Mutational analysis of a helical minibinder against a TOG domain

The site on this TOG domain-containing protein from Amniota is a long, largely nonpolar helical surface, interrupted by a few basic and polar side chains. A binder must cover both bulky and very small residues while giving any buried polar group a partner. All structures here are predicted, and each effect on binding is a judgment computed from the modelled interface, with nothing measured.

Target sequence: GALGALGWVYAIREAATSNLRKLVERFGQDWAQGTIVPKVLAMATDPNYLHRMTTLFCINVLSEVCGQEITTKQMLPTVLRMAADAVANVRFNVAKSLQRIGPILDSRWGDVTPLWGQP

Starting binder sequence: MSKELEKLFKKALKLDKKLDKETAKLKKKFFKVEKKYDKKFAKAVGDVDLFLEVLTEHLAENGKIEAQMLKIIKKYLKKMDKVEDKMAKAEAKL

Predicted complex (target, then binder):
């Protein structure tokens, strides 16, 4: 029935997450910080919006497996700059990324730039 | 059980069968995509640039399947709501 079909929607979403998580588990957080994080952040300005979408997806996964300092200092500034992206789907995913990482970060969360807090 | 209720129960069963058939087709497509990308990710382990390109492709393909699955579920729920409303009205006449 419908519950079974909705279970497959969850499975599809989880499969998309698992490959990056497994890579970080295999090679470690230090490797990810030095290798994959810089390349993910470089895709944030790629002319292909699918690469910019991948940046946000990767940031969501990496924020779960990297420390709060790396997330706040290295990834969050990029997410905030992407809030002005020309493509609506990218801007939507910026909001999702901020929803995921915002409440977990620094006690000064309320001091994040006005672009985050604007309608 | 009234003849009207029997007809409505048969319609509900047909809707369930159609949902199962359509979702089964998408499940097969999902497994084919996963098998394809398992191979591609294995080849990309030593090359971060290739890994991120493969990841971009995988996300796009899975996203299409997810959207199709949600569309099928939404259509089923809308049709089943109508059948359930008619069942409730038919039961009230008994």
């Amino acid at each position: 029935g419908a519950l079974g079909a909705l279970g497959w929607v969850y499975a599809i979403r989880e499969a998309a997450t698992s490959n990056l998580r497994k890579l970080v588990e295999r090679f470690g957080q230090d490797w990810a910080q030095g290798t994959i994080v810089p390349k993910v952040l470089a895709m944030a300005t790629d002319p292909n919006y699918l690469h910019r979408m991948t940046t946000l997806f990767c940031i969501n996964v990496l924020s779960e497996v990297c420390g709060q300092e790396i997330t706040t200092k290295q990834m969050l500034p990029t997410v905030l700059r992407m809030a002005a992206d020309a493509v609506a789907n990218v801007r939507f995913n910026v909001a999702k990324s901020l929803q995921r990482i915002g409440p977990i970060l620094d006690s000064r969360w309320g001091d994040v730039t006005p672009l985050w807090g604007q309608p | 059980m009234s003849k009207e209720l029997e007809k409505l129960f048969k319609k509900a069963l047909k809707l369930d069968k159609k949902l199962d058939k359509e979702t089964a087709k998408l499940k097969k497509k999902f497994f084919k995509v996963e098998k394809k990308y398992d191979k591609k990710f294995a080849k990309a382990v030593g090359d971060v640039d290739l890994f991120l390109e493969v990841l971009t492709e995988h996300l796009a393909e899975n996203g299409k399947i997810e959207a199709q699955m949600l569309k099928i579920i939404k259509k089923y729920l809308k049709k089943m709501d109508k059948v359930e409303d008619k069942m409730a009205k038919a039961e009230a006449k008994l």

The binder has two helices, the first of which ends near position 45. Every mutation is in the binder, and each variant is built on and compared with the working design, the best so far.

1. V45I+A67D+M80E. Val45, on helix 1, rests on target Phe27, while Ala67 and Met80, on helix 2, have no stable target contact. Together the mutations are predicted to favor binding, and the variant becomes the working design. Glu80 packs on target Gly1 and Ala2 and hydrogen-bonds to the Ala2 backbone, and binder Leu19, Ile73 and Leu77 also gain contact with Ala2. Asp67 has no steady partner. Ile45 only grazes target Arg26 here, although later models place it on Phe27. A firmer hold on the start of the target chain may explain the gain, but no mutation is isolated.

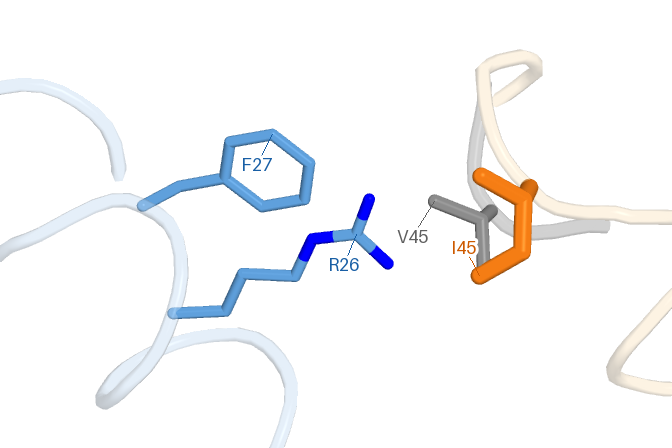
V45I near target Arg26 and Phe27, with the old side chain in gray, the new one in orange and target residues in blue. Here and below, any dashes link polar atoms that lie close in one sampled model; a bond that most other predictions lack is treated as absent in the text.

2. F30W+I73Y+Y76L. Phe30, on helix 1, covers target Trp8, Ile12 and Ala15. On helix 2, Ile73 packs on target Ala2, Ala5 and Leu6, and Tyr76 brushes Ala2. These changes decrease the predicted affinity and are discarded. Trp30 reaches target Ala11 but leaves Ala15, Tyr73 loses Ala5, and Leu76 settles on Gly1 and Ala2. The larger rings may fit these surfaces less closely, though their effects cannot be separated.

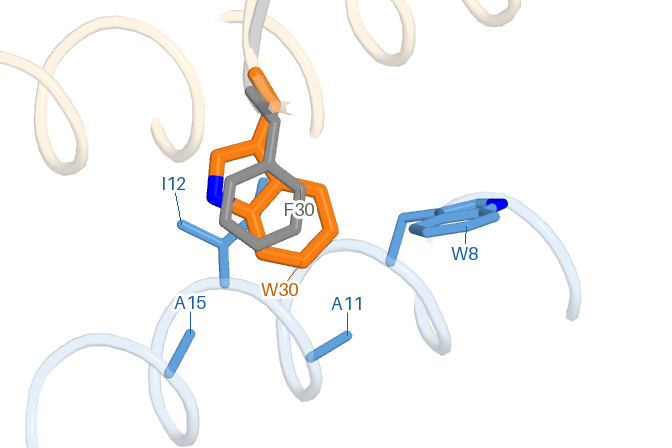
F30W with target Trp8, Ala11, Ile12 and Ala15.

3. I73V. This shortens the side chain lying on target Ala2, Ala5 and Leu6. Modelled binding strength seems level with that of the working design, which keeps Ile73. Val73 holds Ala5 and Leu6 but gives up Ala2. A slightly smaller branched hydrophobe apparently still covers enough of the patch.

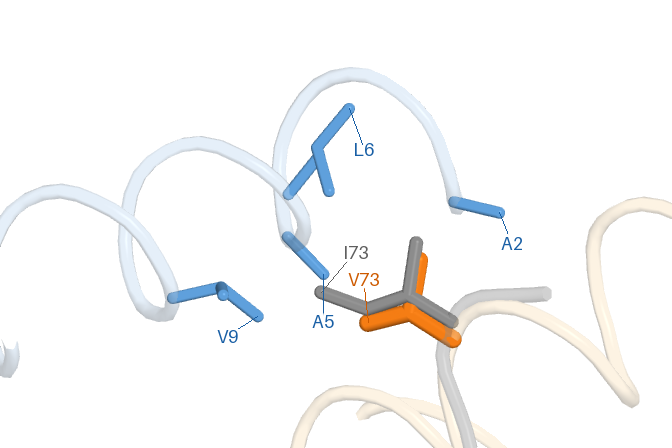
I73V with target Ala2, Ala5, Leu6 and Val9.

4. N62L. Asn62, on helix 2, packs against target Ile12. Predicted affinity is higher than for the working design, and Leu62 is carried forward. The leucine retains Ile12 and extends to target Ala15 and Ala16, while binder Phe30 picks up Ala11. These target side chains offer an amide no hydrogen bonds, so a hydrocarbon of similar size probably covers them better and costs less to remove from water.

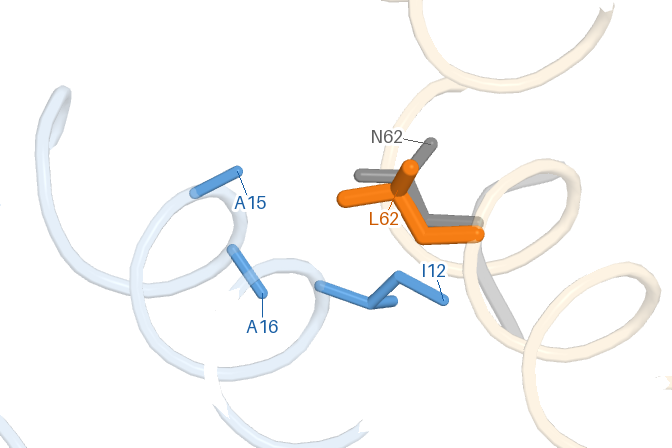
N62L with target Ile12, Ala15 and Ala16.

5. E34A. Glu34, on helix 1, makes only glancing contact with target Ala15. The mutant is expected to bind less avidly than the working design and is set aside. Ala34 has no persistent target contact. So marginal a loss does not readily explain the result.

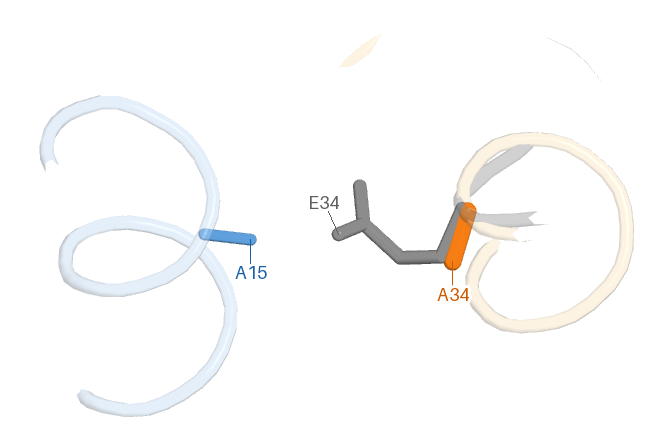
E34A beside target Ala15.

6. F30Y+L59M+I73A. Phe30 spans target Trp8, Ala11, Ile12 and Ala15, Leu59 on helix 2 sits against Ala16, Thr54 and Phe57, and Ile73 covers Ala2, Ala5 and Leu6. The combination is predicted to disfavor binding strongly and is dropped. Met59 keeps the partners of leucine, but Tyr30 loses both alanines and Ala73 touches only Leu6. Binder Phe31 also slips off target Trp8. Thinner nonpolar packing around positions 30 and 73 is a plausible cause, with the share of each unknown.

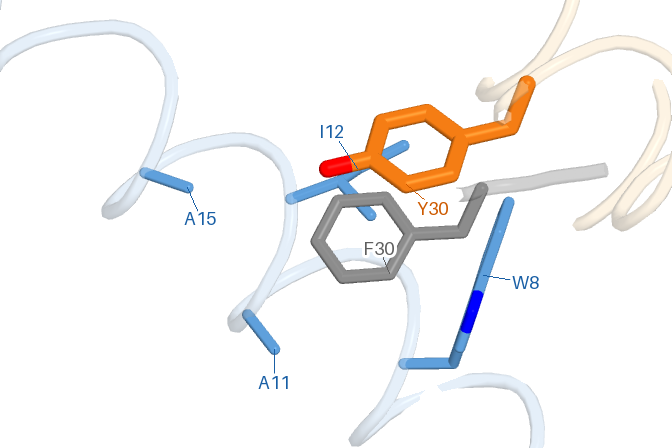
F30Y with target Trp8, Ala11, Ile12 and Ala15.

7. I45A+D49N+L55F. Ile45 packs on target Phe27. On helix 2, Asp49 forms a salt bridge with target Lys39, and Leu55 lightly touches Ala16, Thr54, Phe57 and Cys58. The changes decrease the computed affinity and are not kept. Ala45 merely skims target Arg26, and Asn49 retains a hydrogen bond to Lys39 without the charge pairing. Phe55 packs on target Ala16, Thr17, Leu20, Thr54 and Cys58, but binder Glu53 loses its hydrogen bond to His51 and Leu59 leaves Ala16. The ring may crowd its neighbors, or the lost salt bridge and Phe27 contact may outweigh what it adds.

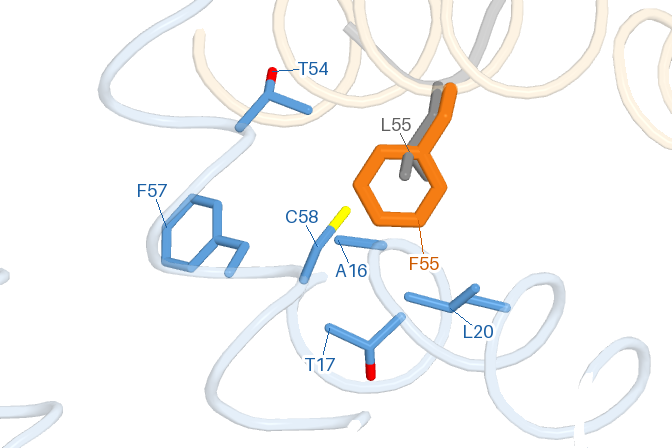
L55F with target Ala16, Thr17, Leu20, Thr54, Phe57 and Cys58.

8. F30L+E53A+L59Q. Phe30 covers target Trp8, Ala11, Ile12 and Ala15, Glu53 on helix 2 hydrogen-bonds to His51, and Leu59 meets Ala16, Thr54 and Phe57. Predicted binding strength seems far lower than for the working design, which is retained. Leu30 reaches only Trp8 and Ile12, Ala53 loses hold of the target, and Gln59 keeps only Phe57. A smaller hydrophobe, a missing hydrogen bond and an amide in a largely nonpolar setting could each contribute.

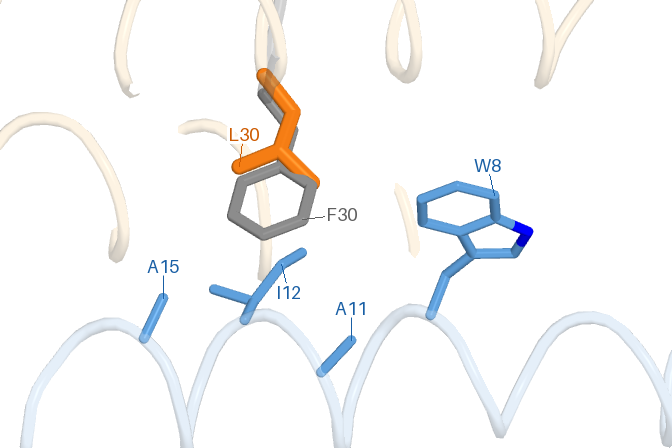
F30L with target Trp8, Ala11, Ile12 and Ala15.

9. I45M. This replaces the branched side chain on target Phe27 with a flexible one. Computed affinity is similar to that of the working design, so Ile45 stays. Met45 packs on target Leu23 instead, apparently trading one nonpolar contact for a comparable one.

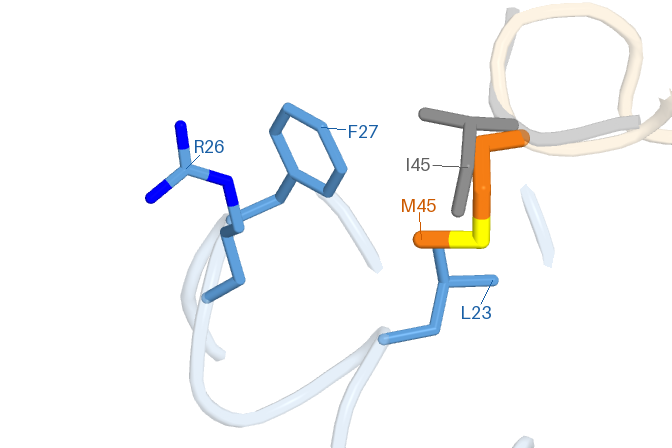
I45M with target Leu23, Arg26 and Phe27.

10. K27V+F31Y+L77M. Lys27 and Phe31, on helix 1, both lie against target Trp8, and Leu77 on helix 2 touches Ala2 and Leu3. The variant is expected to bind about as avidly as the working design and is not adopted. Val27 and Tyr31 both remain on Trp8, while Met77 keeps Ala2 alone. The broad indole of Trp8 seems to accept varied neighbors at these positions, although opposing effects could cancel.

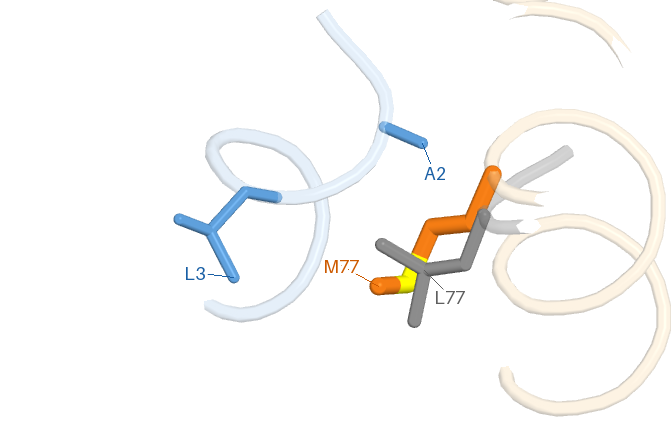
L77M with target Ala2 and Leu3.

11. H58S. His58, on helix 2, just reaches target Ala15 and Asn19. The mutation is predicted to disfavor binding, and histidine stays. Ser58 makes no lasting target contact, and binder Leu19 loses target Gly1. Serine may leave a gap or support the helix less well, but the contacts give no clear explanation.

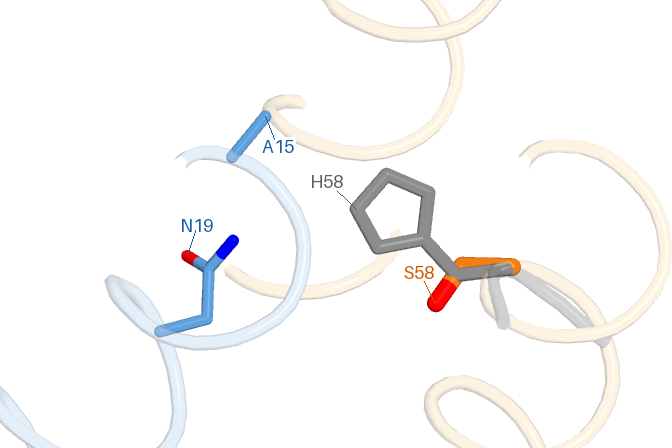
H58S near target Ala15 and Asn19.

12. I73E. Ile73 lies across target Ala2, Ala5 and Leu6. This change sharply decreases the predicted affinity and is rejected. Glu73 keeps the alanines but loses Leu6, and binder Leu19 and Leu77 both come away from Ala2. Since valine is tolerated here, the likely fault is a carboxylate pressed against nonpolar groups with no countercharge.

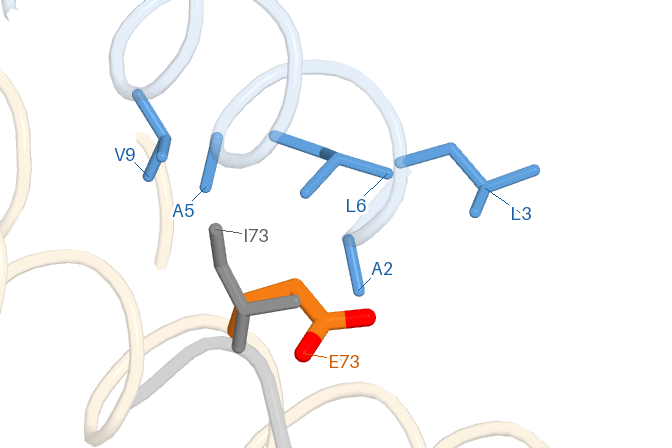
I73E with target Ala2, Leu3, Ala5, Leu6 and Val9.

13. K27H+L70Q+Y76L. Lys27 packs on target Trp8, Leu70 on helix 2 packs on Val9, and Tyr76 grazes Ala2. Modelled binding strength seems much lower than for the working design, and none of the mutations is kept. His27 adds a hydrogen bond to Trp8, Gln70 stays on Val9, and Leu76 has no regular partner. Binder Ile73 and Leu77 lose target Ala2 and Leu3, respectively. A polar amide against valine may be costly even though the contact persists, but that mutation is not tested alone.

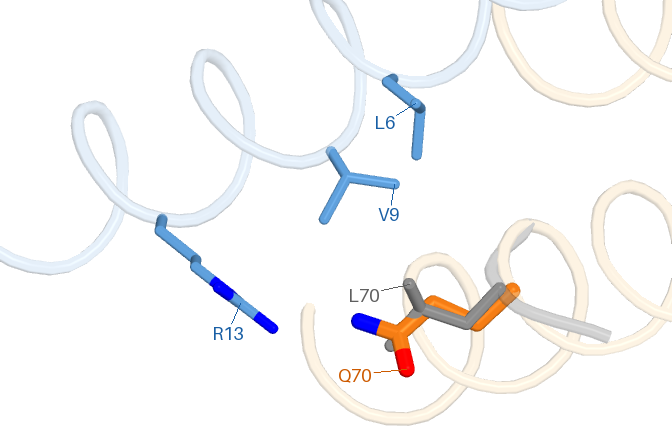
L70Q with target Leu6, Val9 and Arg13.

14. F31I. This removes one of the rings resting on target Trp8. Predicted affinity is about the same as for the working design, which keeps Phe31. Ile31 makes no steady target contact, and binder Met69 also leaves Trp8. The Phe31 contact therefore appears to contribute little.

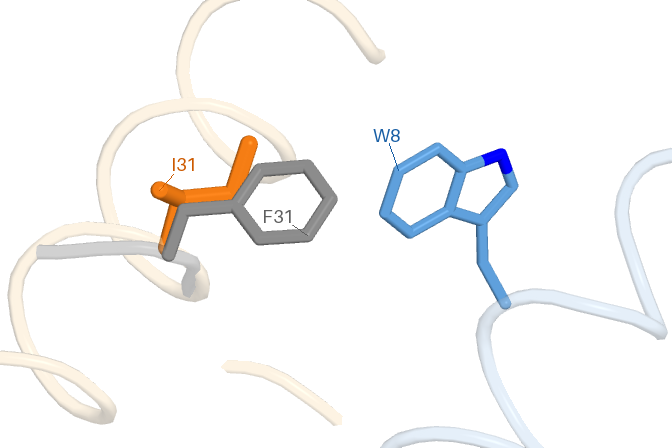
F31I beside target Trp8.

15. L59P. Leu59 lies within helix 2, against target Ala16, Thr54 and Phe57. The mutant is expected to bind far less avidly than the working design and is discarded. Pro59 retains only Ala16, and binder Phe30, Ile45 and Val48 lose target Ala11, Phe27 and Ile36, respectively. Proline is short and lacks the backbone NH that a helix needs, so it probably both removes packing and distorts the binder.

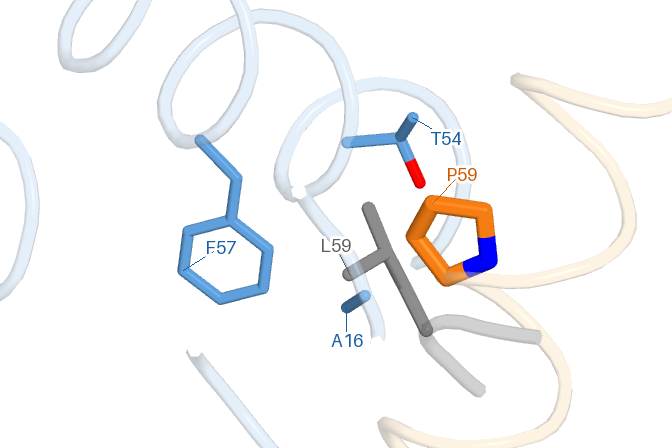
L59P with target Ala16, Thr54 and Phe57.

16. T23I+F30H+L62H. Thr23, on helix 1, has no consistent target contact. Phe30 and Leu62 share target Ile12 and Ala15, with Phe30 also on Trp8 and Ala11, and Leu62 on Ala16. The set is predicted to disfavor binding strongly and is not carried forward. Ile23 gains target Ala5 and His62 hydrogen-bonds to the Ile12 backbone, but both histidines miss Ala15 and His30 also loses Ala11. Polar rings probably suit this hydrocarbon surface poorly, in keeping with variant 4, though neither is isolated.

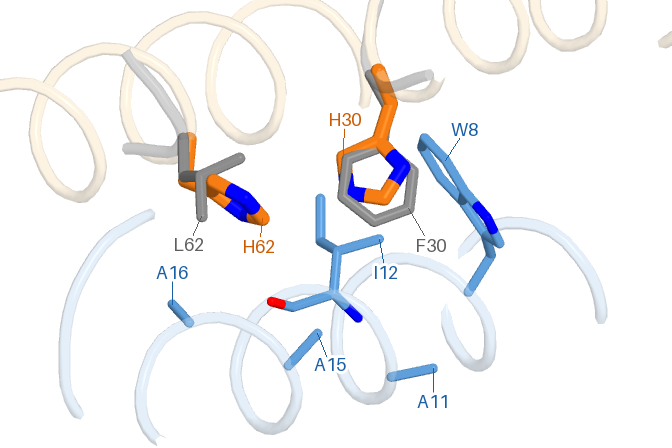
F30H+L62H with target Trp8, Ala11, Ile12, Ala15 and Ala16.

17. F41H. Phe41, on helix 1, packs on target Asn19. The change decreases the computed affinity, and phenylalanine is retained. His41 still touches Asn19 but gains no hydrogen bond. The smaller, more polar ring may shield the interface less well, although the contacts alone do not account for the decline.

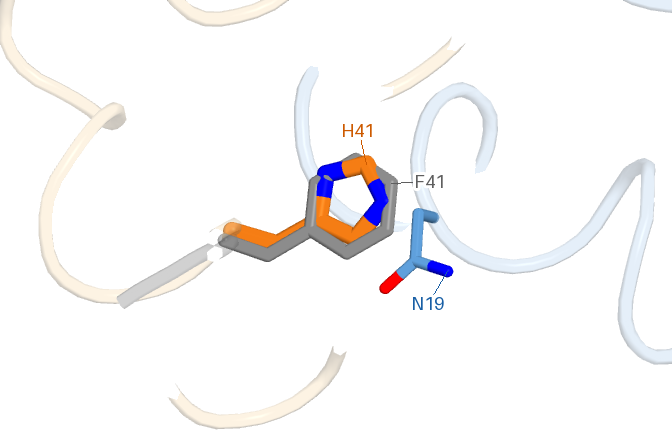
F41H beside target Asn19.

The best design is variant 4, which carries V45I+N62L+A67D+M80E. It is predicted to bind far better than the starting design, and its interface is modelled with confidence.

Final binder sequence: MSKELEKLFKKALKLDKKLDKETAKLKKKFFKVEKKYDKKFAKAIGDVDLFLEVLTEHLAELGKIEDQMLKIIKKYLKKEDKVEDKMAKAEAKL

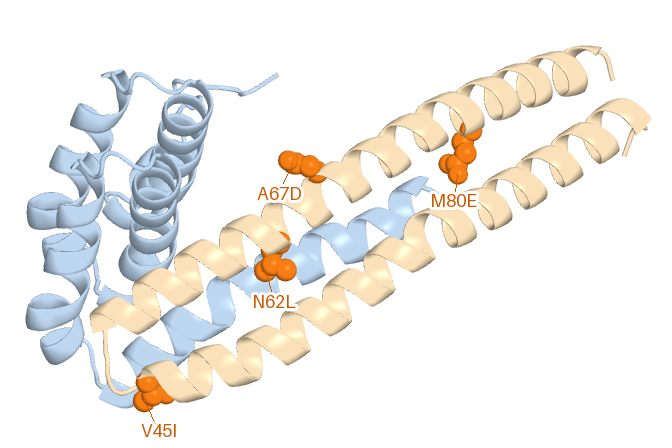
The final complex, with the target in pale blue, the binder in pale orange and the side chains that differ from the start as orange spheres.

The predictions favor continuous nonpolar cover of the target's first helix. Binder position 62 prefers leucine over target Ile12, Ala15 and Ala16. Position 73 takes isoleucine or valine against Ala5 and Leu6, and Leu59 bridges Ala16 to Thr54 and Phe57. Phenylalanine appears best at position 30, since every replacement loses Ala15, though each comes with other mutations. Phe41 is preferred to histidine, and Glu34 and His58 to small residues, despite their faint contacts. Binder Val48, Phe51 and Leu52 extend the packing to target Leu20, Leu23, Trp31, Ile36 and Met43, but are untested.

The favored model pairs its polar groups: binder Asp49 with target Lys39, Glu66 with Arg13, Glu53 with His51, Thr56 with Thr54, and Glu80 with the Ala2 backbone. Their individual value is not established. Position 31 tolerates isoleucine and position 45 methionine, and positions 27 and 77 seem to allow some variation. The predictions argue against a negative charge at 73 and proline at 59 and, less directly, against polar side chains at 30, 59, 62 and 70 or an alanine or bulky ring at 73.